A nanobody against a bacterial RidA family protein

The starting design was a 121-residue nanobody that sat against a bacterial RidA family protein, using all three of its binding loops (CDR1 to CDR3) and part of its framework. All structures and outcomes described here were computed by a model, and none was measured in an experiment.

Target sequence: MTQNSNFETVTHDPSDGVYASTDDYVHALEVRGAQRLLFVSGTMGLDPTGTPGATLDEQLDLIWNNLRTILASAGMTVDNIVRLTSYLRDAAYAEANAAARTKALGGRIVPTTAIVAQTLVSDWLVEIEVVAAA

Starting nanobody sequence: QVQLVESGGGLVQAGGSLRLSCAASGFTSSIKLMAWYRQAPGKEREWVAAIIIERDLLRYADSVKGRFTISRDNAKNTVYLQMNSLKPEDTAVYYCNVLSSSGRSTIDEYWGQGTQVTVSA

Co-folded model of the target and the binder:
């Protein structure tokens, strides 16, 4: 497995003329010279049999383990993620969602959207889709 | 050649403090992120703290907030982890982690060999 991708990322996070980003995202990340793009479908907190974790924290752990497995199938890691969207069934999940993301990315920040949405199955408390590059 | 060397681990009683250091050398590209991870026996490696260099932003795992402080010394290219109010649950091998941007526009990940921290009750 090779990490020899010839791409560069540049953060665009202006402090003037647009509202400030938070510690949890940047306004934009420019990708230059990537050879591959991986578009990952919305990923749920389901085990291999399709059963959702019993709690929000269990579903968040399952999501990130599932994402790592999907990324690894393409020879990528979470360091290849360049964009992320979280769909939450309840705004009360926002803090736990952000904590899990920060832990999974090892503190790295990417352009991130988090919104409240009705997932297709009410037991799917969170759904996360990512774009990765290499 | 790139090297990351951790030091400062040891045995300390609960409630005590330790300061870990990670000396980074051999980098020809810009360092983007410096972080600490830890791994307890039989457990998966977990993220502890990070500095995002371009934003000078410090980030911490919830389990260590208020007790641990990450910092760096630009002149020595060294990152530190000040660990206060240590608990037996903090016992682990602590690893330095660096992400850099190479001259070929890649993100490269580097790990140190680790330093043992043991917190006795």
């Amino acid at each position: 497995m090779t990490q020899n991708s010839n791409f560069e990322t540049v953060t665009h996070d202006p402090s003037d003329g647009v509202y400030a980003s938070t510690d949890d995202y940047v306004h934009a990340l420019e990708v230059r010279g990537a050879q591959r793009l991986l578009f990952v479908s919305g990923t749920m907190g389901l085990d291999p049999t399709g059963t959702p974790g019993a709690t929000l924290d269990e579903q968040l752990d399952l999501i990130w383990n599932n994402l790592r497995t999907i990324l690894a199938s393409a020879g990528m890691t979470v360091d290849n993620i360049v964009r992320l969207t979280s769909y939450l069934r309840d705004a009360a999940y926002a803090e736990a969602n952000a904590a899990a993301r920060t832990k999974a990315l090892g503190g790295r920040i990417v352009p991130t959207t988090a919104i409240v949405a009705q997932t297709l199955v009410s037991d799917w408390l969170v759904e996360i889709e990512v774009v990765a590059a290499a | 050649q790139v090297q990351l060397v951790e030091s400062g681990g040891g045995l300390v009683q609960a409630g005590g403090s330790l300061r870990l250091s990670c000396a980074a050398s051999g980098f020809t590209s810009s360092i983007k992120l410096m972080a600490w991870y830890r791994q307890a026996p039989g457990k998966e490696r977990e993220w502890v703290a990070a500095i995002i260099i371009e934003r000078d932003l410090l980030r911490y795992a919830d389990s260590v907030k208020g007790r641990f402080t990450i910092s760096r010394d630009n002149a020595k290219n060294t990152v530190y982890l000040q660990m206060n109010s240590l608990k037996p649950e903090d016992t682990a091998v602590y690893y330095c982690n660096v992400l850099s941007s190479s001259g070929r526009s890649t993100i490269d990940e580097y790990w140190g060999q680790g330093t043992q921290v043991t917190v006795s009750a």

Residues are numbered sequentially along each chain, not by an antibody scheme. The nanobody's framework Trp47 lay across target Thr102, Lys103, Gly106 and Gly107, where a helix gave way to a loop. Further along that loop, target Arg108 and Ile109 met binder Leu33 and Ile52, respectively. CDR2 also reached the target's acidic Asp13, Asp23 and Asp24, while CDR3 touched its N-terminal segment and Asp79. Each round tested a replacement in the best design so far, called the baseline.

Round 1 tried Arg55→Thr in CDR2, and the variant was predicted to bind far more weakly. The arginine had formed a salt bridge with target Asp13, hydrogen-bonded to the backbone of Tyr25 and rested against Val26. With threonine, the model found no dependable placement for the nanobody. A short, β-branched side chain may have lacked the reach to find a polar partner from here.

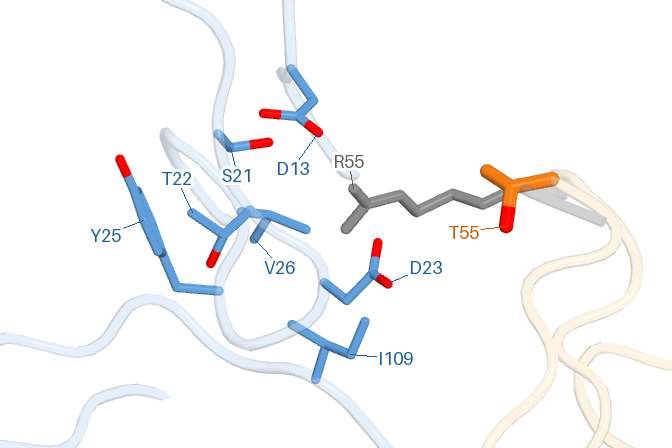
Arg55→Thr laid onto the baseline pose, with the old side chain in gray, the new one in orange and target residues, including Asp13, Tyr25 and Val26, in blue. Each close-up shows one of several predicted models, with close polar atoms joined by dashes; the text follows the consensus of the predictions, so the two can differ.

In round 2, Ser105→Tyr in CDR3 greatly weakened predicted binding. The serine had shared a backbone-to-backbone hydrogen bond with target Phe7, whereas the variant could not be positioned reliably. Tyrosine has the same backbone groups, so the likelier difficulty was fitting its large ring where the chains ran close together.

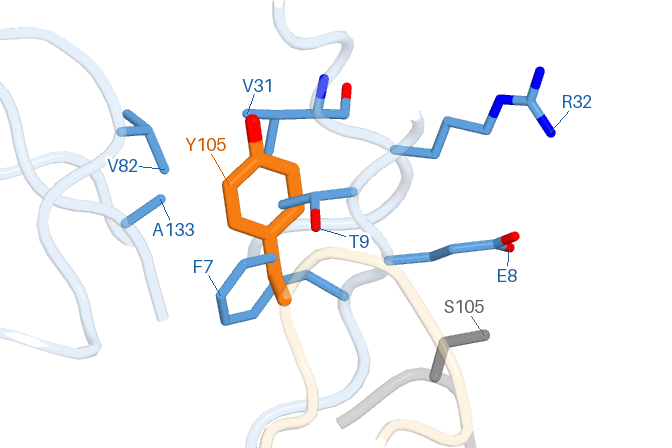
Ser105→Tyr laid onto the baseline pose, near target Phe7, Glu8, Val31 and Arg32.

Round 3 brought Leu57→Asn in CDR2, with much weaker binding expected. Leucine had leaned against target Asp23, and no convincing arrangement emerged with asparagine. The two side chains are similar in size, which suggests that leucine's nonpolar surface was useful even beside a charged residue.

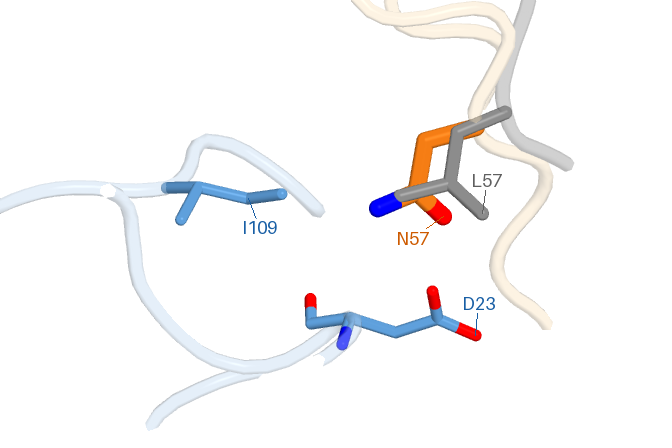
Leu57→Asn laid onto the baseline pose, beside target Asp23 and Ile109.

With Ile107→Ser in CDR3, the round 4 design was predicted to bind more tightly. Neither residue kept a steady contact with the target, but binder Gly103 gained a backbone-to-backbone hydrogen bond with target Phe7. The benefit may therefore have been indirect, with a smaller, polar residue letting the loop settle differently. Ser107 became part of the baseline.

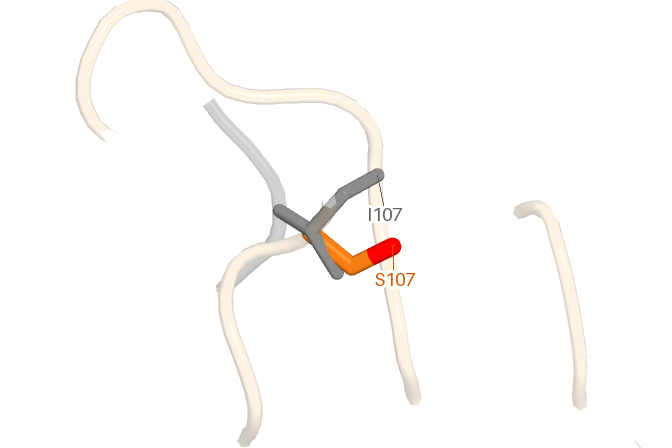
Ile107→Ser, with no target residue near enough to be drawn.

Round 5 tested Leu99→Phe in CDR3, and computed binding fell sharply. The leucine had sat against target Asp79, but the phenylalanine variant had no well-defined binding position. A larger ring with no hydrogen-bonding group was plausibly a poor neighbor for a carboxylate, which is costly to shield from water without a polar partner.

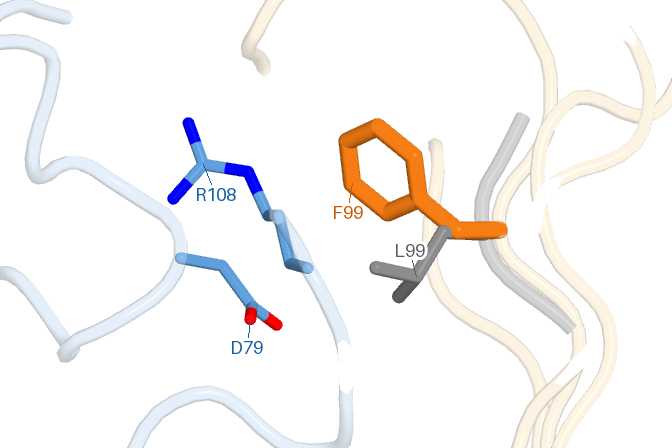
Leu99→Phe laid onto the baseline pose, with target Asp79 and Arg108.

Lys32→Arg in CDR1 followed in round 6 and was predicted to bind far more weakly. The lysine had hydrogen-bonded to target Thr9, and with arginine the geometry of the complex became uncertain. Keeping the positive charge was not enough, perhaps because the broad guanidinium group did not fit where the compact amine had.

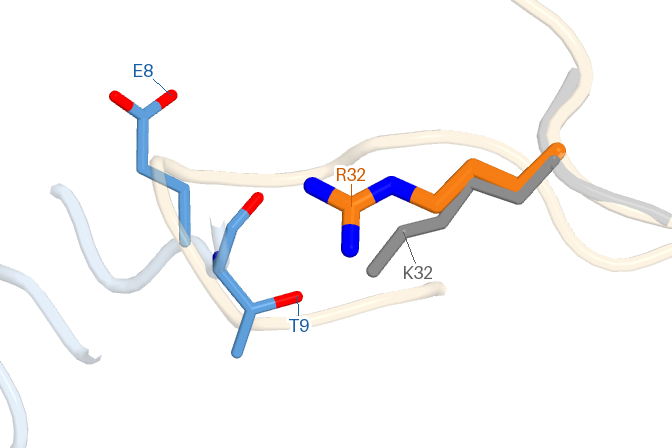
Lys32→Arg laid onto the baseline pose, next to target Glu8 and Thr9.

Round 7 tried Leu99→His, which tightened predicted binding. Histidine rested against target Asp79 just as leucine had, so the contacts alone did not explain the gain. One reading is that its ring, smaller than phenylalanine's and carrying polar nitrogens, better suited an acidic neighbor. His99 joined Ser107 in the baseline.

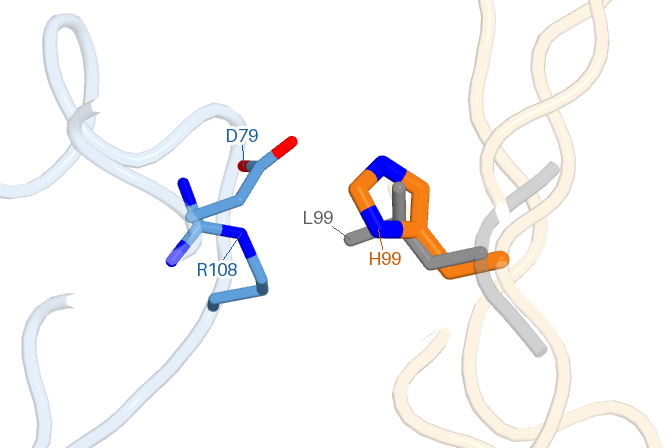
Leu99→His beside target Asp79 and Arg108.

In round 8, Arg59→Tyr in CDR2 left the nanobody expected to bind much more weakly. The arginine had made a salt bridge with target Asp24 and hydrogen bonds to Thr102 and the backbones of Asp23 and Gly107, while lying against Thr102, Gly107 and Ile109. The variant had no trustworthy placement. Tyrosine, uncharged and with a single hydroxyl, probably could not sustain that network.

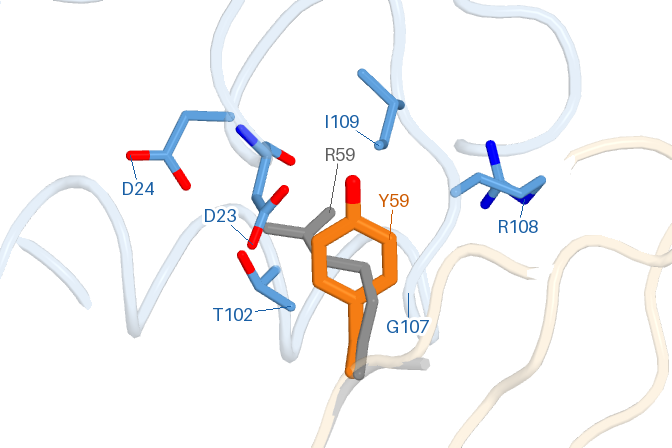
Arg59→Tyr laid onto the baseline pose, among target Asp23, Asp24, Thr102, Gly107 and Ile109.

The replacement in round 9 was Ile52→Tyr in CDR2, and the predicted loss of binding was large. Isoleucine had made a hydrophobic contact with target Ile109, whereas the model could not settle on a complex with tyrosine. The longer, rigid side chain may have crowded the target loop.

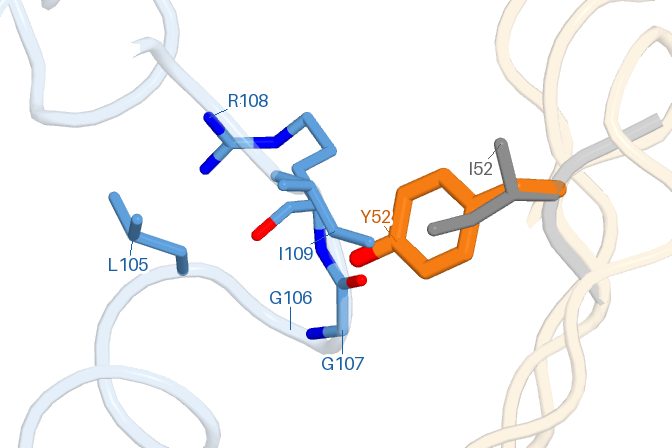
Ile52→Tyr laid onto the baseline pose, facing target Leu105 through Ile109.

Round 10 tested Arg104→His in CDR3, and predicted binding stayed about the same. Arginine had only grazed target Asn6, and histidine merely brushed Phe7. With so little contact either way, charge and shape seemed to matter little here. The baseline kept its arginine.

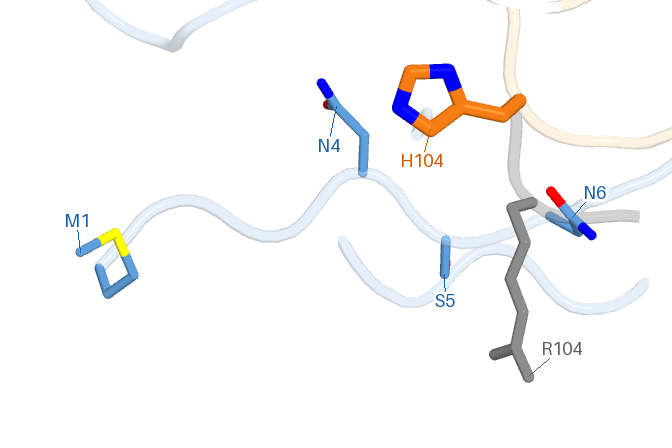
Arg104→His near target Met1, Asn4, Ser5 and Asn6.

After Glu54→Thr in CDR2, the round 11 variant was predicted to bind far more weakly. Glutamate had hydrogen-bonded to Thr11 on a target strand, and the replacement left the nanobody's position in doubt. Threonine can also form hydrogen bonds, so the missing ingredient was presumably length, negative charge or both.

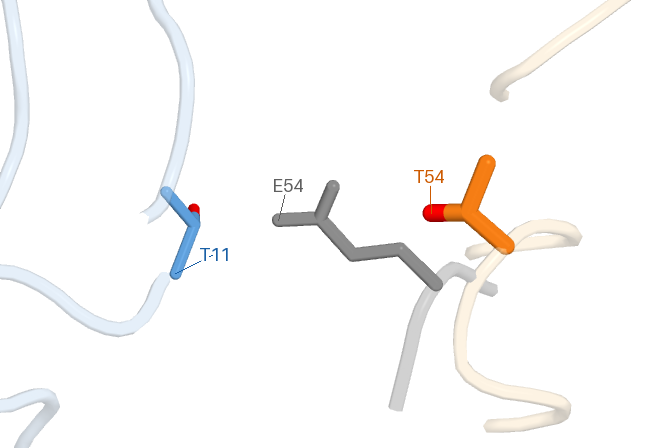
Glu54→Thr with target Thr11.

Round 12 introduced Leu57→Tyr, and modelled binding weakened greatly. Where leucine had touched target Asp23, tyrosine gave no reliable complex to inspect. Together with the asparagine result, this suggested that an added hydrogen-bonding group did not compensate for losing leucine's aliphatic shape.

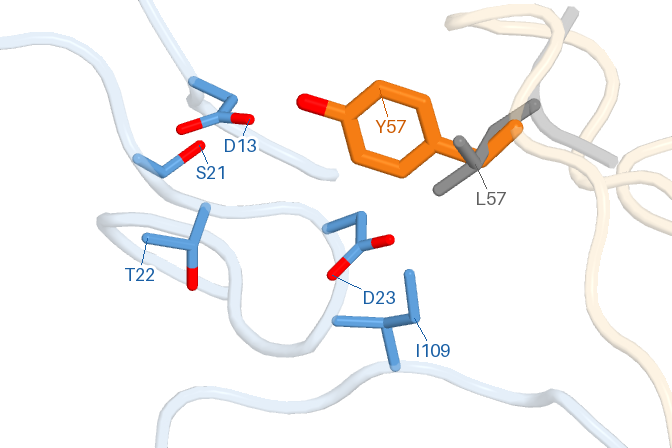
Leu57→Tyr among target Asp13, Ser21, Thr22, Asp23 and Ile109.

In round 13, the Ser105→Leu variant was predicted to bind more weakly. In this baseline the serine had no persistent target contact, while leucine pressed against target Asn6 and Phe7. Added contact thus did not bring an improvement. As with tyrosine, extra bulk may have disturbed the way CDR3 lay, although the contacts did not reveal the cost.

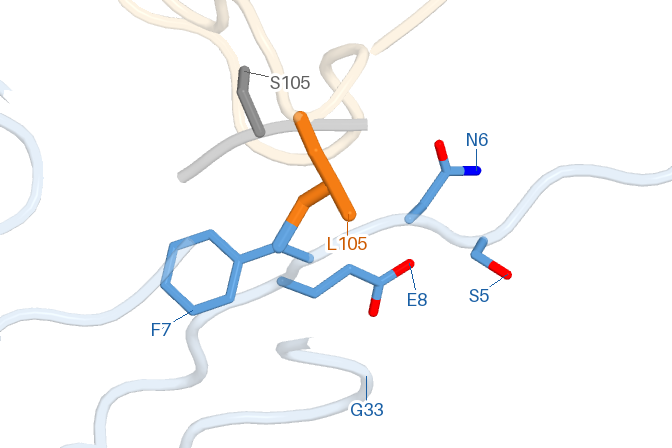
Ser105→Leu near target Ser5, Asn6, Phe7 and Glu8.

Leu57→Phe came in round 14, with far weaker binding predicted. Leucine's contact with target Asp23 gave way to a complex the model could not define. Phenylalanine is nonpolar, so hydrophobicity alone appeared insufficient. All three replacements at this position pointed to a preference for leucine's moderate size and branched hydrocarbon shape.

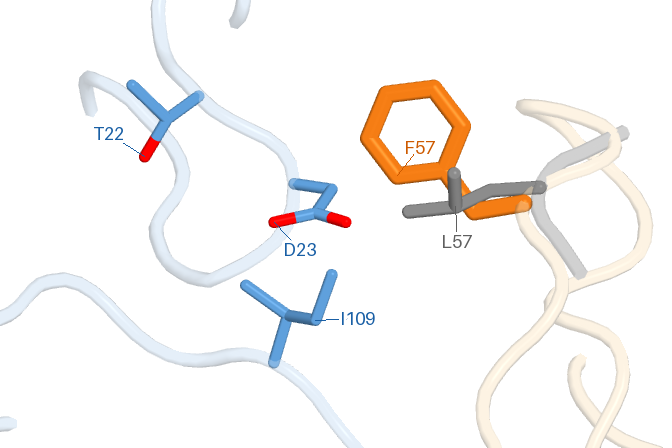
Leu57→Phe beside target Thr22, Asp23 and Ile109.

Round 15 tried Arg55→Gln, and the variant was predicted to bind far more tightly. Arginine's salt bridge with target Asp13 was exchanged for a hydrogen bond from glutamine to the backbone of target Ile109, and the nanobody shifted. Binder Leu33 moved from target Arg108 to Gly106, and binder Tyr37 gained a hydrogen bond to the backbone of target Lys103. There were apparent costs: binder Lys32 lost its bond to target Thr9, binder Leu57 left target Asp23, and binder Glu44 came near the like-charged target Asp61.

Glutamine is longer and more flexible than the threonine tried earlier, and its amide may have reached a partner that threonine could not. The gain probably reflected the whole new seating more than one bond. Gln55 was carried into the baseline.

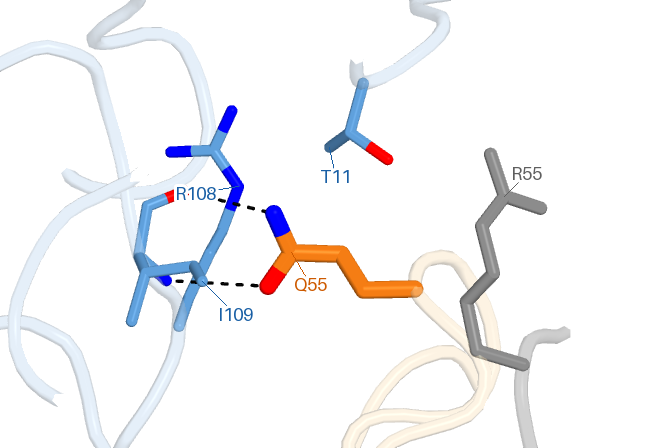
Arg55→Gln with the old binder laid onto the new pose, near target Thr11, Arg108 and Ile109.

Round 16 applied His99→Leu, restoring the starting residue, and predicted binding became much weaker. In the shifted baseline, histidine both touched target Asp79 and hydrogen-bonded to it. Leucine's side chain cannot make that bond, and the variant had no secure placement. This supported the inference that a polar ring suited the site, and His99 stayed.

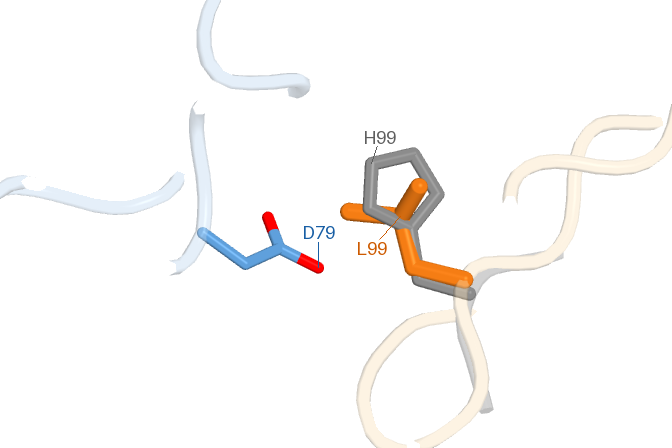
His99→Leu laid onto the baseline pose, beside target Asp79.

The best design overall was the one from round 15, carrying Arg55→Gln, Leu99→His and Ile107→Ser. It was predicted to bind far more tightly than the start, and its interface was modelled with confidence.

Final nanobody sequence: QVQLVESGGGLVQAGGSLRLSCAASGFTSSIKLMAWYRQAPGKEREWVAAIIIEQDLLRYADSVKGRFTISRDNAKNTVYLQMNSLKPEDTAVYYCNVHSSSGRSTSDEYWGQGTQVTVSA

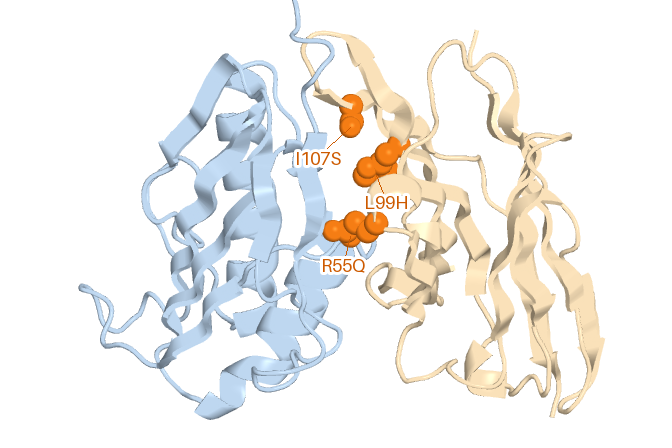
The whole final complex, with the target in pale blue, the binder in pale orange and side chains that differ from the start as orange spheres.

The predictions favored a binder that covered the target's helix end and loop from Thr102 to Ile109 and offered hydrogen bonds to its backbone. In the final design, binder Leu33, Trp47, Ile52 and Leu57 supplied the nonpolar cover, while Tyr37, Trp47, Gln55 and Arg59 bonded to that backbone. Binder Glu54 and Lys65 added salt bridges to target Arg108 and Asp23, respectively. Leu33 and the framework residues were never replaced, so their roles rested on modelled contacts alone.

Around target Asp79, the predictions favored polar side chains of modest size. Binder His99 and Ser107 both ended up hydrogen-bonded to that aspartate, and binder Ser105 lay against target Phe7 and Ala134 while bonding to Gln3 and Asn80.

The favored binder therefore had glutamine at 55, histidine at 99, serines at 105 and 107, branched aliphatic residues at 52 and 57, glutamate at 54 and arginine at 59. The predictions argued against tyrosine at 52 or 59, aromatics or asparagine at 57, threonine at 54 or 55, phenylalanine or leucine at 99, bulk at 105 and arginine at 32, though most of these were tested only before the nanobody shifted.